# A three-helix minibinder against a DUF2132 domain

The binder covers a surface with two parts. One is a largely helical patch on the body of the target, mixing aromatic and polar side chains. The other is a long, proline-rich loop running to the C-terminus. The target is a DUF2132 domain-containing protein, and the binder is a 78-residue miniprotein of three helices.

Target sequence: MHHDPLHGVKLAEILTLLEKTLGWKTMGETLNINCFINHPRLKSSLTFLRKTPWARTKVEILYLKTFHAHHPATKKLVRNLIEQKKNNTPQKAPEADTFNWPNLKNK

Starting binder sequence: SNRSAELEAIVDALVTPLADAYQEYMQRRGEDGIDPAIQRQMSRIMNLFDRVLDNNDEDAAEEAIEEVKDLIRRLRRQ

Predicted complex (target, then binder):
Amino acid sequence: MHHDPLHGVKLAEILTLLEKTLGWKTMGETLNINCFINHPRLKSSLTFLRKTPWARTKVEILYLKTFHAHHPATKKLVRNLIEQKKNNTPQKAPEADTFNWPNLKNK
Amino acid sequence: SNRSAELEAIVDALVTPLADAYQEYMQRRGEDGIDPAIQRQMSRIMNLFDRVLDNNDEDAAEEAIEEVKDLIRRLRRQ
């Protein structure tokens, strides 16, 4: 069996399984991701995770440890994800006054 | 349809700078945890995003823009 437990698994499926098993509060506390601590909604969490590779990597690691702890590939995958997280340097945060903020177009 | 896509794009554009500022803040805080006031403001912003995405709530989108600006300024000061 050469398939790893992340193969073909969508982020929405990962969040759904984690939420059903642990609940949003436990996920937020375990991951130290603030929006999960006080936030009950899947849609905005997916939007956040898609834009934040460091947070997505934490979610993927928790998924592997929760559902595939004994799978032979899990230790290596977790190591690889931790290495990818180190390589995913976030952009420097913009100054609020100089950033080109989106505008809601009036029609 | 087109308006819904515009609103989604607004949320996407707000999430990126917010997530970057939040990550820098967490790195500075280390094990000290997150200021409860920042947690509450993040929760309000995420609820605003949900209202935009679920209901095409344009007032929530305008509020989200201003709340994200304010939170980024707060995060940079701490």

Every structure and change in binding described here comes from computation, and none has been measured. Each mutant is compared with its parent, the best design so far, and only an improvement is carried forward.

## Helices 1 and 3 along the target's body and loop

The first mutant combines V15I and I72T. Judged against the parent, its predicted hold on the target is looser. In the parent, V15 of helix 1 rests against the target's T47, F48 and K51, while I72 of helix 3 touches the target's W101. Isoleucine could crowd the first site, or threonine could weaken the nonpolar contact at the second, but the mutant has no reliable pose to tell us which.

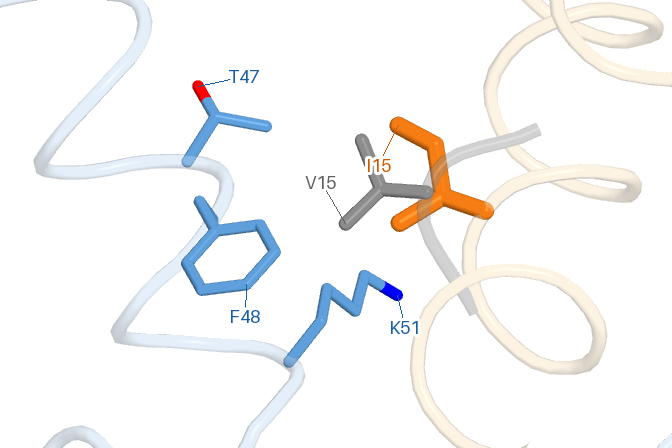
V15I laid onto the parent's pose near target T47, F48 and K51, with the old side chain gray, the new one orange and target residues blue. Here and below, any dashes link polar atoms that lie close in one sampled model; the text counts only contacts that most of the models share.

Once E24P is introduced, the binder is predicted to be neither tighter nor weaker. E24, in helix 1, touches the target's A93 and hydrogen-bonds to its backbone, whereas proline makes no lasting contact. Other contacts shift, with the binder's Y22 and M42 reaching target F36, which may offset the loss.

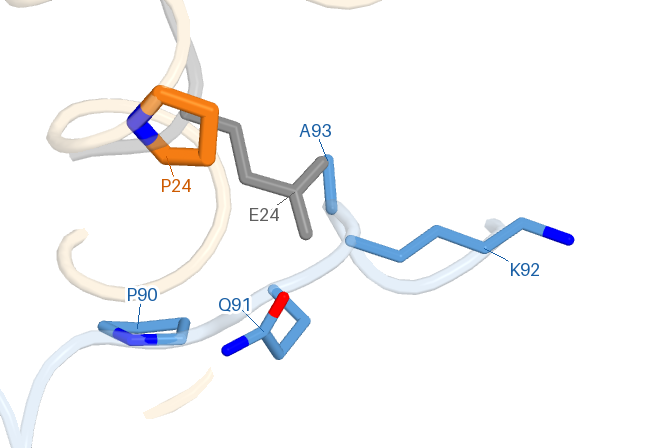
E24P beside target P90, Q91, K92 and A93.

With K69E in place, the binder plausibly binds worse, according to the prediction. K69 of helix 3 lies against the target's W101. Lysine offers an aromatic ring a long hydrocarbon stem and a positive charge, while glutamate is shorter and negative. That may explain the loss, although the mutant's placement is uncertain.

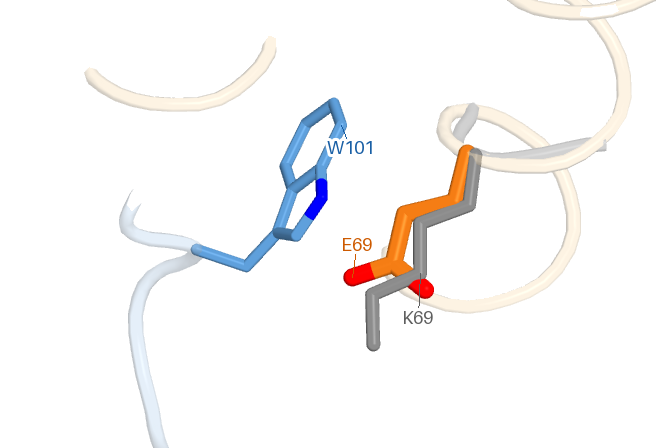
K69E laid onto the parent's pose, beside target W101.

## Around the target's W54 and the helical patch

The binder with Q23Y is predicted to outbind the parent. Q23, in helix 1, hydrogen-bonds to the target's W54 and touches both W54 and P90. Tyrosine gives up that bond but keeps both packing partners and adds target T89. A broad ring probably suits the flat faces of tryptophan and proline better than an amide does. Q23Y is carried forward.

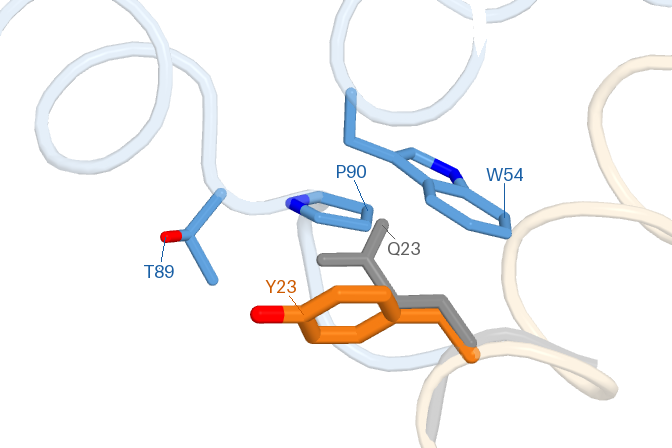
Q23Y among target W54, T89 and P90.

The next mutant carries D20S, Y23K and R73N. Its modelled grip is far looser than the parent's. It replaces the new tyrosine, shortens D20 beside target P90 and A93, and removes the arginine in helix 3 that forms a salt bridge with target D97. Losing the ring is a reasonable suspect, but with no dependable pose and simultaneous mutations, the cause stays open.

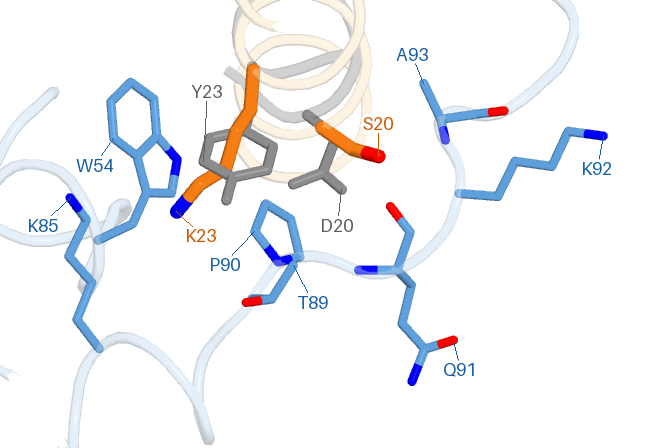
Y23K and D20S laid onto the parent's pose, near target W54, T89, P90 and A93.

Once V11H, Y22L and K69Y are introduced, the predicted binding becomes much weaker. In the parent, V11 only grazes target T47, Y22 lies on target C35 and F36, and K69 lies on target W101. The mutant cannot be placed with confidence, so the contacts do not show which mutation does the damage.

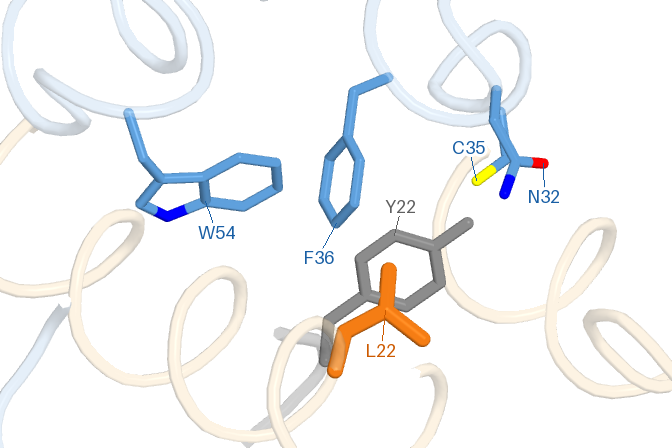
Y22L laid onto the parent's pose, near target N32, C35, F36 and W54.

With R3G and M42L, the binder is expected to bind about the same. Leucine in helix 2 preserves methionine's contacts with target C35 and F36. Glycine loses R3's hydrogen bond to the backbone of target K105, but also removes a positive charge near target K107. The binder's N2 and E6 now engage K105, perhaps compensating.

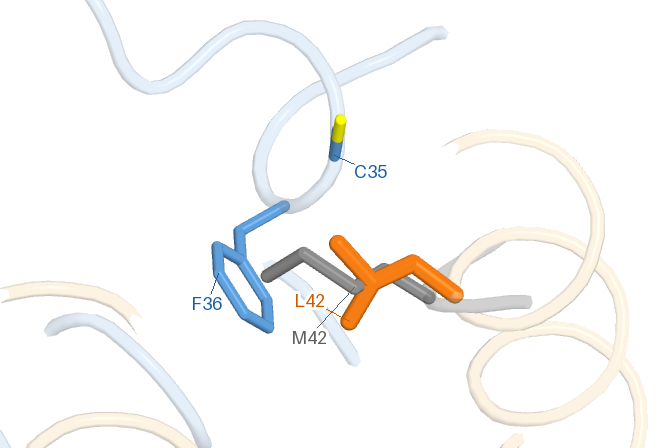
M42L against target C35 and F36.

The binder with R3W, Y23W and M26A underperforms the parent in the prediction. W3 rests on target L104 and K107, and W23 keeps the tyrosine's partners. A26 no longer reaches target W54, and the binder's Y22 and M42 lose target F36. Thinner packing on the helical patch may outweigh the added bulk, though no mutation is isolated.

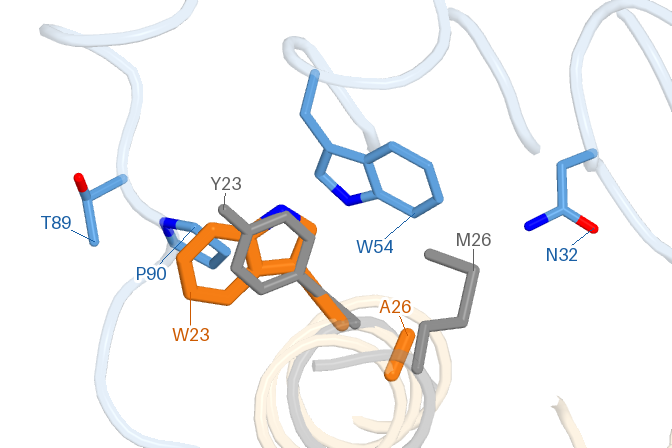
Y23W and M26A near target N32, W54, T89 and P90.

Next come L53N, E58Q and V68L together. Against the parent, the computed hold is far looser. L53 of helix 2 touches target K43 and hydrogen-bonds to it through the backbone, while in helix 3, E58 touches target L104 and V68 touches target W101. Asparagine offers less nonpolar surface and leucine needs more room than valine, but without a trustworthy pose both explanations are guesses.

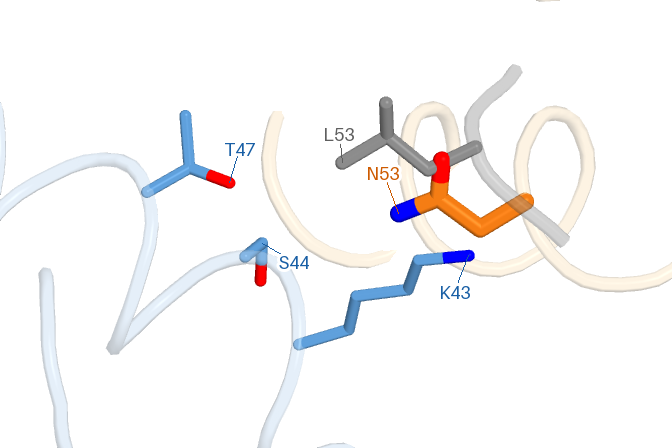
L53N laid onto the parent's pose, near target K43, S44 and T47.

Once A19G, Y22E and M46F are introduced, the design becomes a tighter binder in the model. A19 had touched target F48 and T52; glycine instead makes a backbone hydrogen bond to target W54. E22 trades tyrosine's contacts with target C35 and F36 for hydrogen bonds to the side chain and backbone of N34, and also touches W54. In helix 2, F46 keeps methionine's contact with target S44, leaves F36, and gains C35 and F48.

The patch appears to be repacked, with an aromatic ring on its nonpolar part and a carboxylate at its polar edge. The credit belongs to the set, and all three mutations enter the parent.

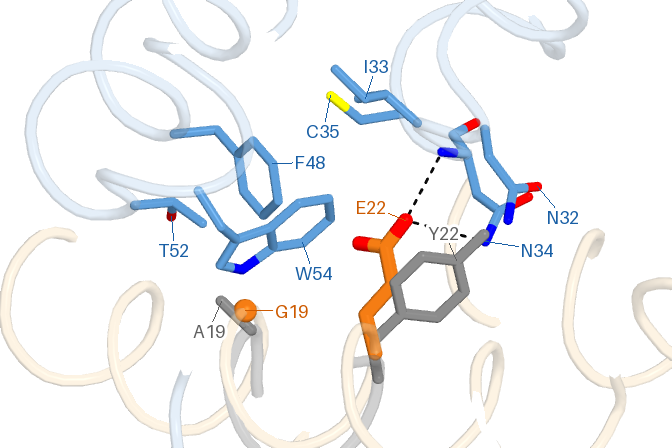
Y22E and A19G near target N34, C35, F48, T52 and W54.

## The target's C-terminal loop and the F48 site

With R3A, V68P and R73A, the model suggests that the binder binds worse. A3 loses target L104, P68 only brushes target W101, and A73 loses target A96 and the salt bridge to D97. The binder's L7 and E58 also let go of L104. Proline may disturb helix 3, and since R3G was tolerated in an earlier mutant, shortening position 3 is a less likely cause.

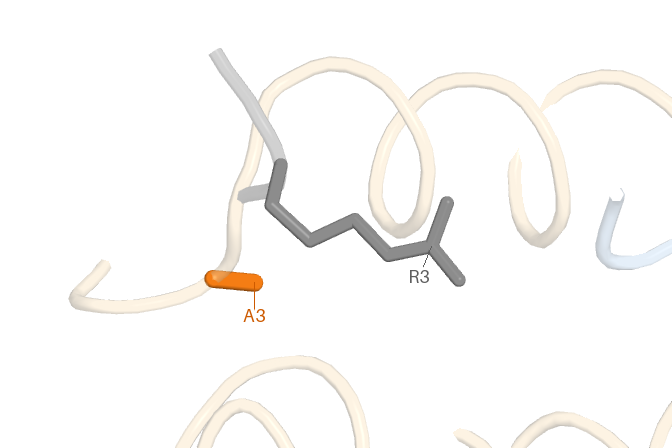
R3A with the old binder laid onto the new pose, and no target residue close enough to be drawn.

The binder with F46Y is predicted to fall far short of the parent. The ring still touches target C35 and F48, but exchanges S44 for H39, which the binder's N47 now contacts too. The only chemical difference is a hydroxyl. The likely reading is that this snug site cannot take an extra polar group without shifting the ring.

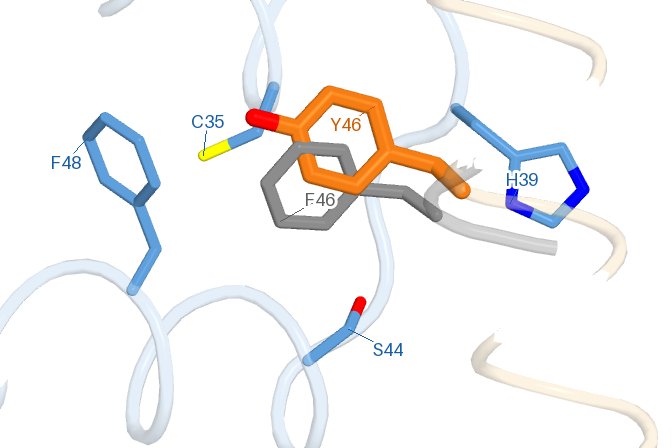
F46Y among target C35, H39, S44 and F48.

## The target's P90 to A96 stretch and N38

Judged against the parent, the D20E mutant's predicted hold is neither firmer nor looser. Both acids touch target P90 from helix 1. The extra methylene preserves the charge and finds no new partner.

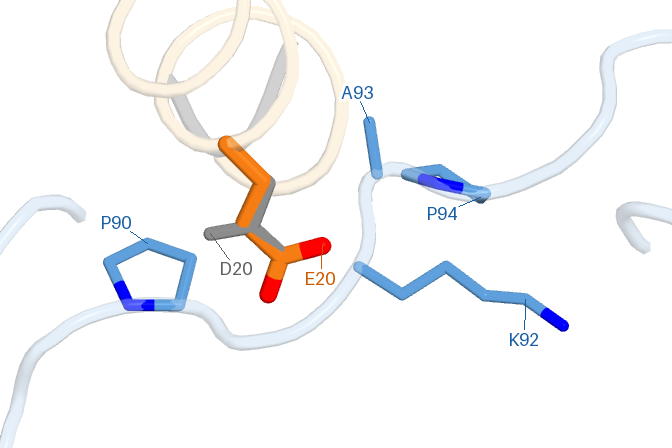
D20E near target P90, K92, A93 and P94.

Once D20L and Q39Y are introduced, the binder is computed to be much weaker. L20 adds target Q91 and A93 to the contact with P90. In helix 2, Q39 only skimmed target N34, I37 and N38, whereas Y39 presses on I37 and N38 and hydrogen-bonds to N38. The binder's V15 loses target T47. The new contacts do not explain the drop, and they show that touching more of the target need not help.

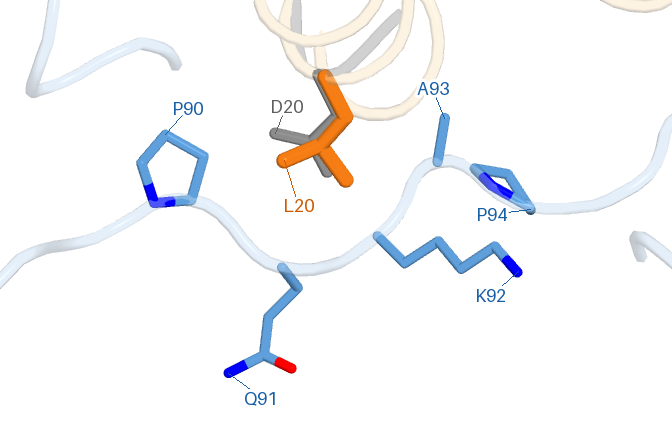
D20L beside target P90, Q91, K92, A93 and P94.

With E24V and I72F, the prediction is that the binder binds better. V24 gives up the hydrogen bond to target A93 but touches both K92 and A93. F72 keeps isoleucine's contacts with target A96 and W101 and extends to P94. A ring between proline and tryptophan is an attractive explanation, consistent with the poorer mutant containing I72T, but neither mutation here is tested alone. Both are carried forward.

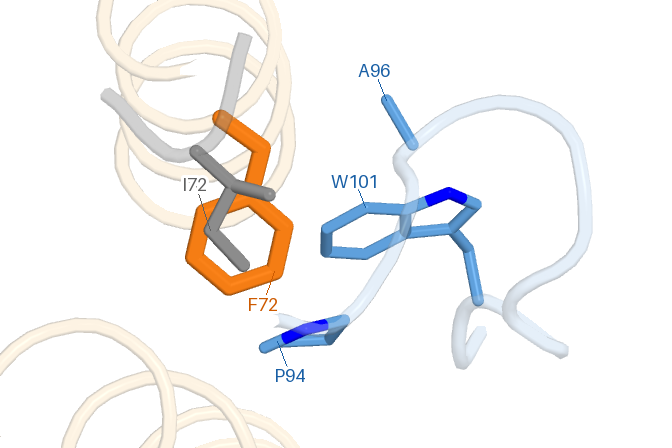
I72F among target P94, A96 and W101.

The binder with S43G outperforms the parent in the model. Serine in helix 2 rests on target N38, which glycine hardly contacts. The binder's Q39 now hydrogen-bonds to N38 through its backbone, and the binder's D54 gains a salt bridge with target R41. Removing the side chain may let the helix settle more favorably, despite glycine's usual cost to helix stability. S43G joins the parent.

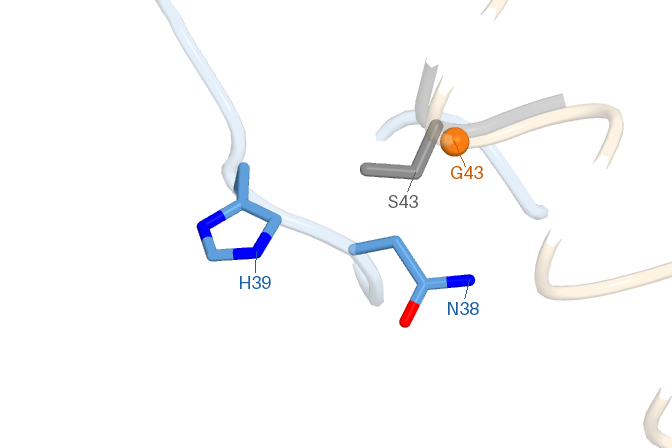
S43G beside target N38 and H39.

## Beside the target's P102, H39 and E95

Measured against nothing but the modelled parent, A13Q leaves the predicted hold about the same. Alanine and glutamine both touch target P102 from helix 1, so the longer side chain seems to fit without adding anything useful.

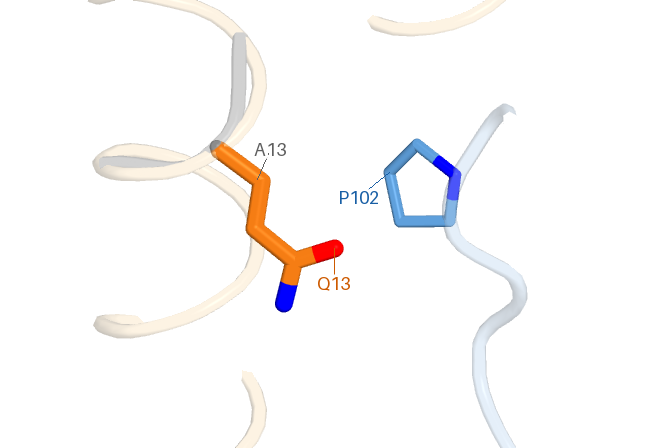
A13Q beside target P102.

Once N47S is introduced, predicted binding is neither tighter nor weaker. The binder's N47, in helix 2, has no persistent target contact, and serine only grazes target H39. This position appears to be peripheral.

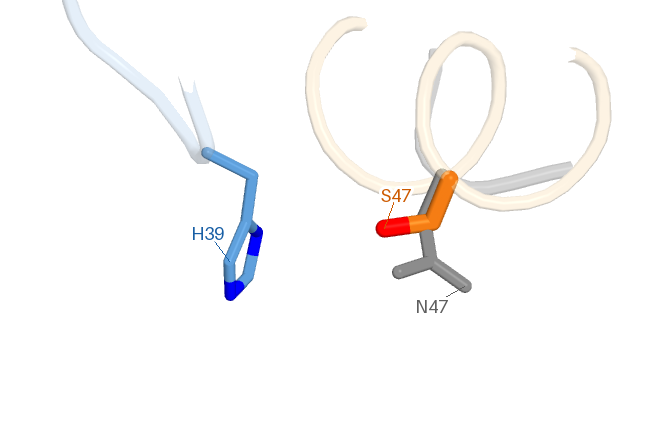
N47S near target H39.

With R76A, the binder is expected to bind much as before. R76, near the end of helix 3, forms a salt bridge with target E95, and alanine loses it. Exposed charge pairs compete with water and often contribute little, which may be the case here.

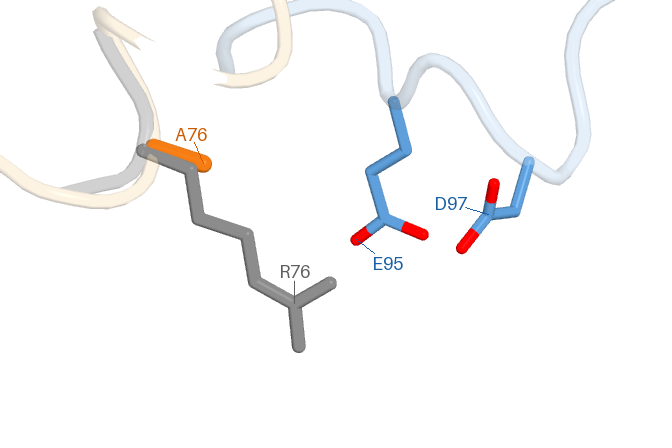
R76A near target E95 and D97.

## What the target asks of a binder

The best design overall is the S43G mutant, which also carries A19G, Y22E, Q23Y, E24V, M46F and I72F. It is predicted to bind far better than the starting design, with a confidently modelled interface.

Final binder sequence: SNRSAELEAIVDALVTPLGDAEYVYMQRRGEDGIDPAIQRQMGRIFNLFDRVLDNNDEDAAEEAIEEVKDLFRRLRRQ

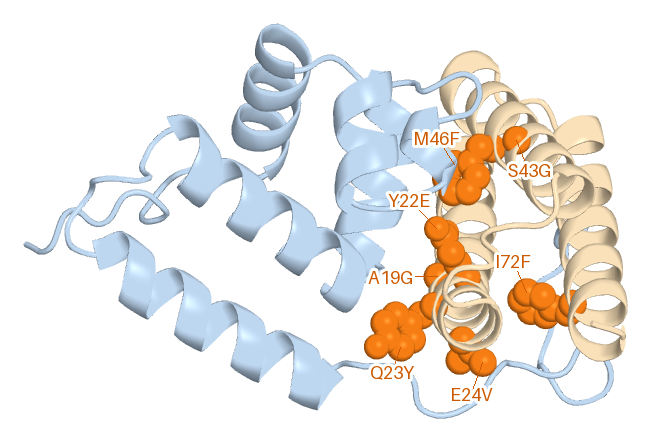
The final complex, with the target pale blue, the binder pale orange and the side chains that differ from the start as orange spheres.

On the target's helical patch, the predictions favor tyrosine at binder position 23, spanning target W54, T89 and P90. They favor phenylalanine at 46, against target C35, S44 and F48, together with glycine at 19 and a hydrogen-bonding glutamate at 22. Glycine is also preferred at 43, beside target N38.

Along the target's loop, they favor phenylalanine at 72 paired with valine at 24. The binder's L14, V68 and K69 complete the packing around target W101, and lysine at 69 is preferred to glutamate. Binder positions 13, 47 and 76 tolerate the mutations tried, and either acid serves at 20.

The clearest things to avoid are a hydroxyl on the ring at 46 and a negative charge at 69. Mutants that alter V68, remove R73, or add bulk at 20 and 39 also fare worse, though only in combinations. Overall, the predictions favor well-fitted rings against the target's aromatic residues and prolines, with small residues where the backbones come close.